Engineer: The surface our nanobody covers is a mostly helical patch, rich in arginine, histidine and phenylalanine, on a DUF2218 domain-containing protein from Acidisoma.

The target sequence is: MTETVLTIAAGAEARWPTAMPARYMGQLCKHFAHRLRVTLNEKDGSIDFDTGRCVLQAESDVLVMRVEAVSEAELPRLQRVVLSHLQRFAFREMTEADLAAIAWVKA

The starting binder is: QLQLVESGGGLVQAGGSLRLSCTASGSTDDMGWFRQGPGKEREFVAFIDTDGSITYYADSVKGRFTISRDNAKNTLYLQMNSLKSEDTAVYYCAAEERVDSDEMVWGKGTRVTVSS

Modelled complex:
Amino acid sequence: MTETVLTIAAGAEARWPTAMPARYMGQLCKHFAHRLRVTLNEKDGSIDFDTGRCVLQAESDVLVMRVEAVSEAELPRLQRVVLSHLQRFAFREMTEADLAAIAWVKA
Amino acid sequence: QLQLVESGGGLVQAGGSLRLSCTASGSTDDMGWFRQGPGKEREFVAFIDTDGSITYYADSVKGRFTISRDNAKNTLYLQMNSLKSEDTAVYYCAAEERVDSDEMVWGKGTRVTVSS
């Protein structure tokens, strides 16, 4: 078992229905990979931020995004970082209303 | 503070072409073009990632507009061909200062008017 560098104190998960979850997962991971540690497989991926991480799963018609942060105060910022970048790649199918409707479920 | 300055807007006849430029005062990550037409909300036009390997276009401009960047000059471009009256808008450059920014920096815009 590899020792964890971060101590996670807060987390939340969102599920976004899309016909292209793997495509958006790949776009998110590729964007962050030039500066952050990223893993990317066919159906899952992860992004290591300085203050947390995002874990992604590409299910059949759903992109699952779990954001974990070192504090309750940092969680909303990381959520905004992930969602703002997702909307950028998904502009054709995610309106501002769709973005606002994304529900984060605390973990 | 990162500043973005657009140029290249103007009056052009339908079917014509224009090339917009956006010069950044420093290094940027992802960049894009947005536009706001008369009486409309601002809408996405095109996006390009840091090294230019990923580009996206709104359906309304795909095949007619080409986004590109020259990182040595901190400059973003939008080549607009086959312009239509519907392309009339103020065009805004937007950029991330850092890869994990939760806000974009915006330019002041450059006006493009397409007449028949």

Analyst: All structures and binding effects here come from calculation, with nothing measured. Numbering runs sequentially along each chain, without an antibody scheme. At the start, binder D30 and E96 form salt bridges with target R88, while binder V99 rests against target H31, F32 and R35.

Engineer: What does V to L at position 99 of the binder do?

Analyst: It underperforms the start in silico. Valine makes backbone hydrogen bonds to target H31 and H85 alongside its packing. The longer leucine may not fit, but this mutant cannot be placed reliably enough to tell.

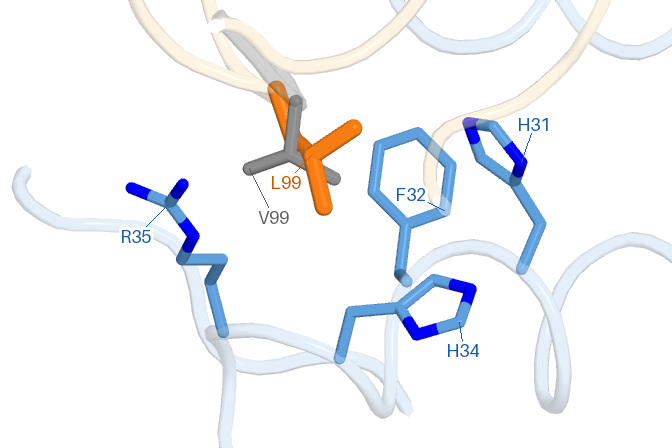
V to L at position 99, with the old side chain gray, the new one orange, and target H31, F32, H34 and R35 blue. Only one of the repeated predictions is pictured each time, with dashes for its possible hydrogen bonds; some don't hold up in repeat predictions, and the text doesn't count them.

Engineer: And T to W at position 50?

Analyst: The calculation favors it, making this the best design so far. Threonine only grazes target H34, whereas the broad tryptophan ring lies against it, which probably explains the gain. Binder V99 also picks up target L36, while binder Y57 loses its backbone hydrogen bond to target R92.

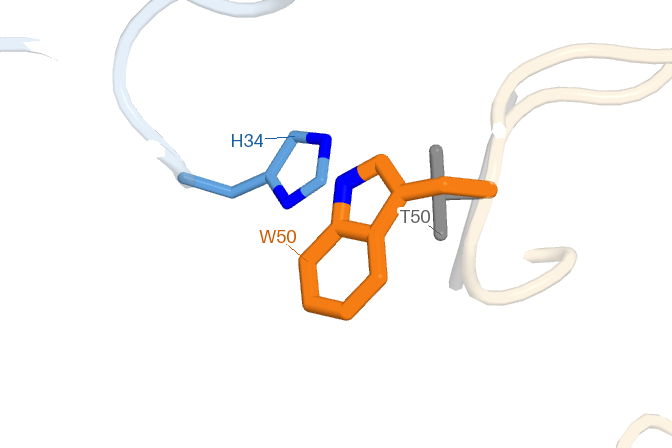
T to W at position 50, beside target H34.

Engineer: How does D to N at position 30 fare?

Analyst: It is predicted to be severely damaging. Aspartate hydrogen-bonds to target H31 and pairs with target R88, and the mutant has no dependable placement. Asparagine is similar in size but neutral, so the charge appears to matter.

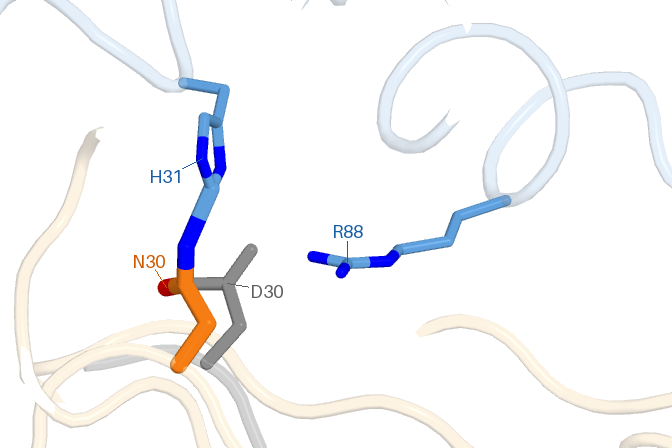
D to N at position 30, with target H31 and R88.

Engineer: What about Y to I at position 56?

Analyst: It is predicted to be tolerated, without gain, so tyrosine stays. Isoleucine keeps contact with target F91 but gives up target F89 and a hydrogen bond to target Q27. Binder Y57 regains its backbone bond, perhaps compensating.

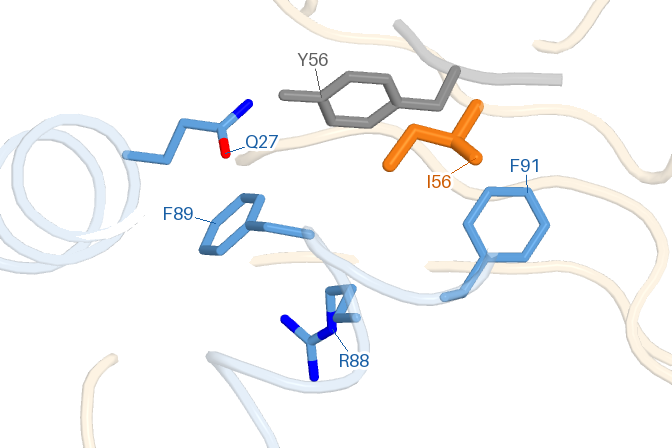
Y to I at position 56, with target Q27, R88, F89 and F91.

Engineer: And D to L at position 29?

Analyst: This is computed to be unfavorable. Aspartate hydrogen-bonds to target H34, while the nonpolar leucine merely brushes target H34 and R35. Hydrogen bonds appear elsewhere, but binder V99 loses its hold on target H31.

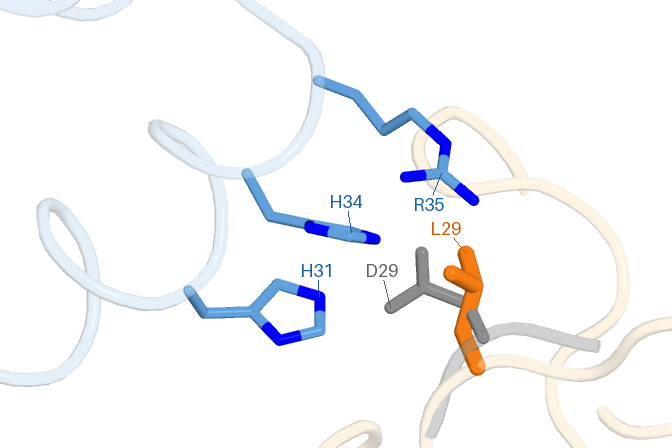
D to L at position 29, near target H31, H34 and R35.

Engineer: What comes of M to L at position 104?

Analyst: It outperforms the best design so far in silico and is carried forward. Both side chains hardly reach target R88. Binder Y57 recovers its bond to target R92 and binder Y56 loses its bond to target Q27, so the contacts offer no clear explanation.

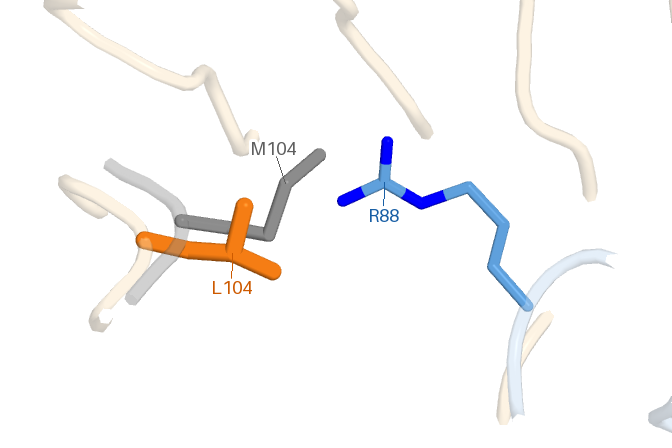
M to L at position 104, near target R88.

Engineer: How about I to S at position 54?

Analyst: That is predicted to be advantageous, and it joins W50 and L104 in the binder. Isoleucine touches target K30 in the starting design but has no stable partner by this stage. Serine hydrogen-bonds to that lysine, suggesting that a small polar group suits it better.

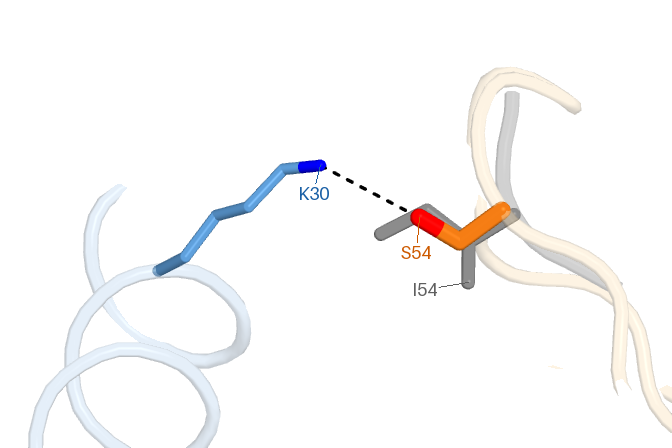
I to S at position 54, beside target K30.

Engineer: And D to E at position 102?

Analyst: The calculation is indifferent, so aspartate remains. Either acid leans on target R77 and forms a salt bridge with target R80. Some other contacts change, including the loss of binder D100's bonds to target R77, with little net effect.

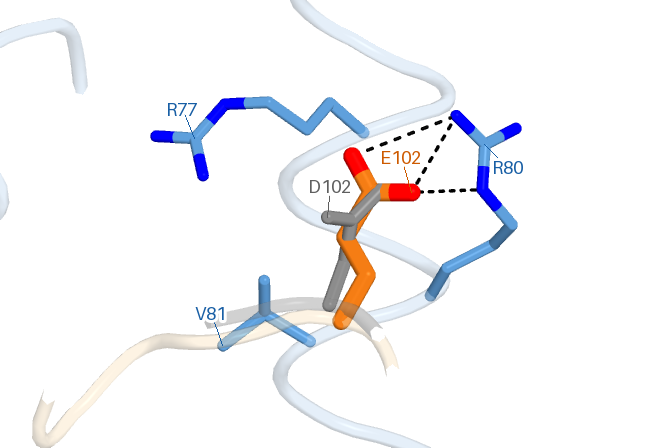
D to E at position 102, with target R77, R80 and V81.

Engineer: What happens with S to Y at position 101?

Analyst: It is computed to be neutral and is not kept. Serine skims target V81 and H85, whereas tyrosine nestles against target F32, L36, F49 and V81 and hydrogen-bonds to target D50. Binder S54 and V99 lose their hydrogen bonds, however, which may cancel the benefit of the added packing.

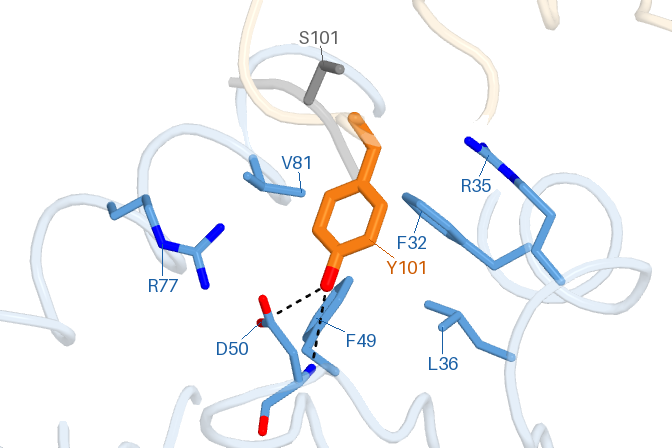
S to Y at position 101, among target F32, L36, F49, D50 and V81.

Engineer: And E to M at position 96?

Analyst: The calculation strongly disfavors it. Methionine still lies against target H85, but loses glutamate's hydrogen bond to that residue and its salt bridge with target R88. Depriving those polar groups of a partner is the likely cost.

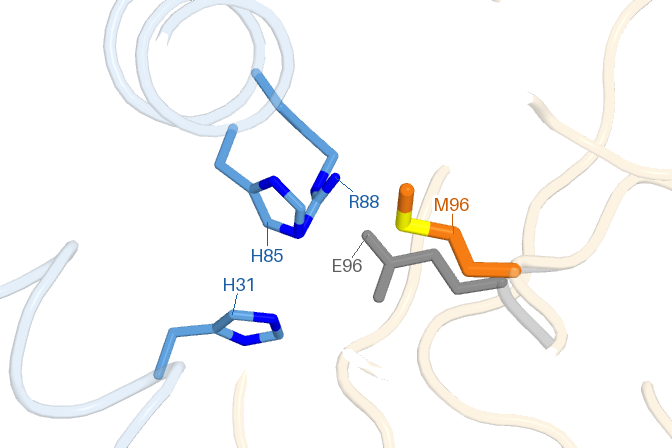
E to M at position 96, with target H31, H85 and R88.

Engineer: What does V to I at position 99 give?

Analyst: This mutant underperforms by a wide margin in silico. Isoleucine retains valine's packing partners and adds target H34, yet the backbone hydrogen bond to target H31 disappears, as does binder S54's bond to target K30. The extra methyl group may push the loop out of position.

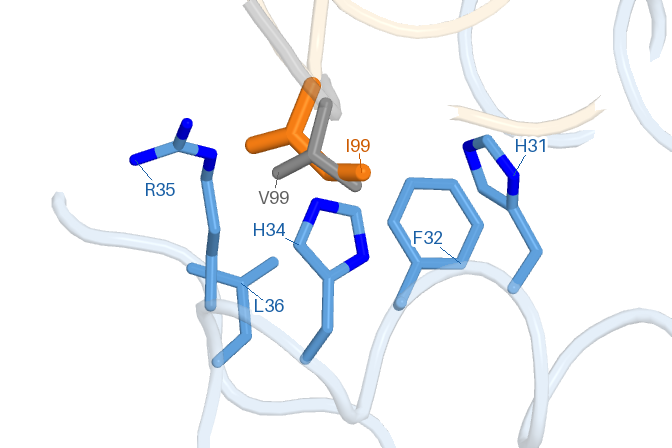
V to I at position 99, among target H31, F32, H34, R35 and L36.

Engineer: How does D to T at position 29 compare?

Analyst: It is predicted to be tolerated, though it is not adopted. Threonine gives up the hydrogen bond to target H34 and scarcely meets that residue. That bond therefore seems dispensable, and leucine's penalty may reflect its bulk or nonpolar character.

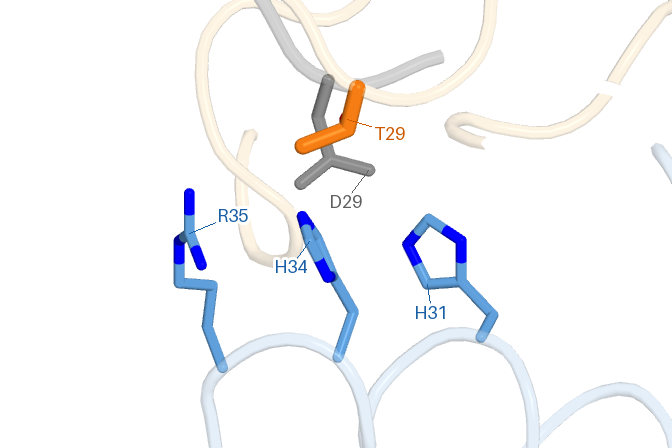
D to T at position 29, near target H31, H34 and R35.

Engineer: And E to Q at position 96?

Analyst: It comes out about level in silico, and glutamate stays. Glutamine preserves the contacts with target H85 and replaces the salt bridge to target R88 with a hydrogen bond. Set beside methionine, this suggests that hydrogen bonding matters more here than charge.

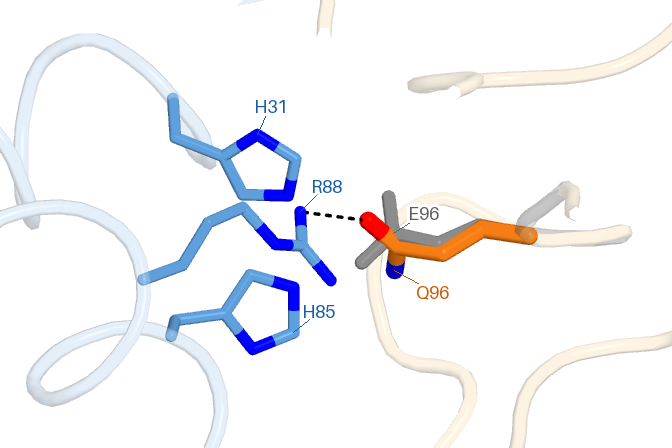
E to Q at position 96, with target H31, H85 and R88.

Engineer: What about V to N at position 99?

Analyst: It is computed to be highly unfavorable. Asparagine holds none of valine's contacts with target H31, F32, R35 and L36, and the binder shifts, forming new polar links to target R35. An amide is probably a poor match for this partly hydrophobic spot.

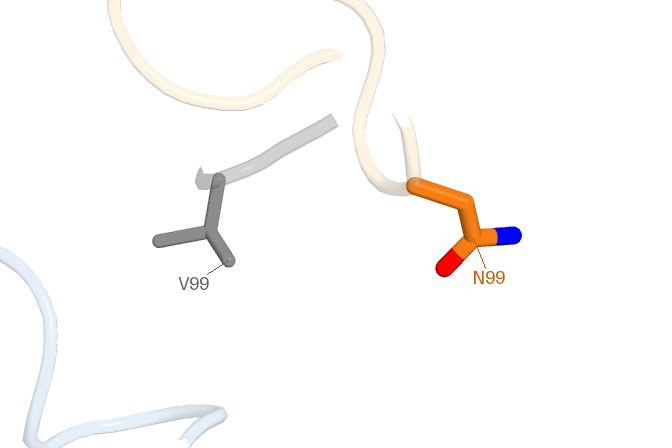
V to N at position 99, with the old binder laid onto the new pose and no target residue near enough to draw.

Engineer: And S to Y at position 54?

Analyst: The calculation disfavors it. The hydrogen bond to target K30 goes, and tyrosine finds no lasting contact. Its hydroxyl presumably sits too far from the backbone to stand in for serine's.

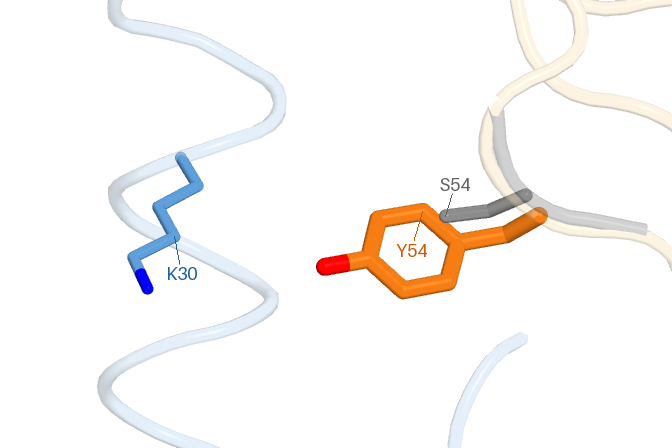
S to Y at position 54, near target K30.

Engineer: How does Y to Q at position 56 do?

Analyst: The predicted effect is negligible, so tyrosine is retained. Glutamine stays against target F91 and trades packing with target F89 for a hydrogen bond to the backbone of target R88, while binder S54 loses its bond. As with isoleucine, an aromatic ring looks optional.

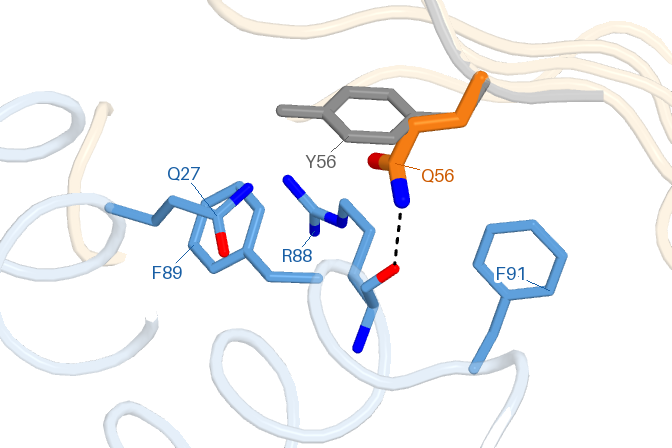
Y to Q at position 56, with target Q27, R88, F89 and F91.

Engineer: And D to E at position 100?

Analyst: It is predicted to be damaging. Both acids touch target F49, but glutamate loses the salt bridge and backbone hydrogen bond to target R77. Its longer chain brings the charge near target D50, where repulsion is plausible.

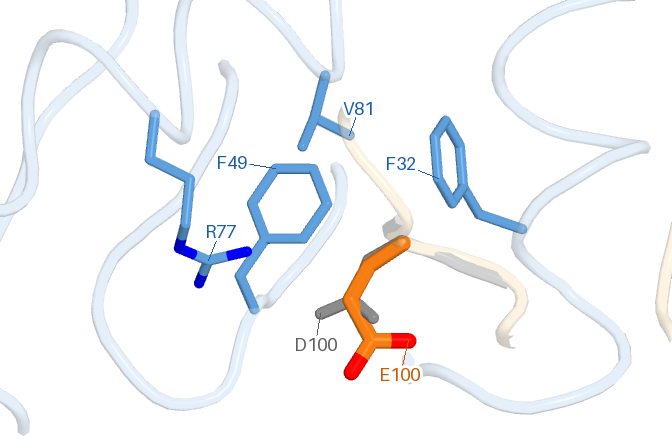
D to E at position 100, with target F32, F49, R77 and V81.

Engineer: Which design is best overall?

Analyst: The one combining T to W at position 50, I to S at position 54 and M to L at position 104. It far outperforms the start in silico, with moderate confidence in the modelled interface.

Its sequence is: QLQLVESGGGLVQAGGSLRLSCTASGSTDDMGWFRQGPGKEREFVAFIDWDGSSTYYADSVKGRFTISRDNAKNTLYLQMNSLKSEDTAVYYCAAEERVDSDELVWGKGTRVTVSS

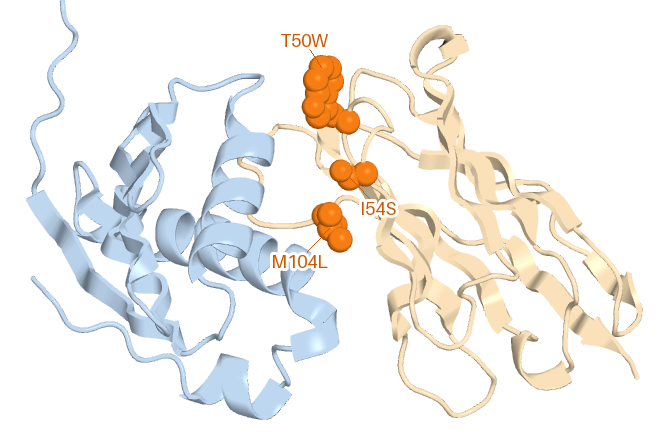
The whole final complex, with the target pale blue, the binder pale orange and side chains that differ from the start as orange spheres.

Engineer: So what does this target want from a binder?

Analyst: The predictions favor acidic and polar groups facing its arginines and histidines, around one closely fitted valine. Binder positions 30, 96 and 99 appear to carry the interface. They call for aspartate at 30 to pair with target R88, glutamate or glutamine at 96 to bond with target H85 and R88, and valine at 99 against target H31, F32, R35 and L36.

Around these, the calculation prefers tryptophan at 50 against target H34, serine at 54 for target K30, aspartate at 100 for target R77 and, for unclear reasons, leucine at 104. Binder positions 56, 101 and 102 accept the alternatives tried.

The predictions argue against neutralizing 30, removing hydrogen bonding at 96, making 99 larger or polar, lengthening 100, and placing bulky side chains at 29 or 54. Added packing alone is no assurance of better predicted binding, especially when existing hydrogen bonds are lost.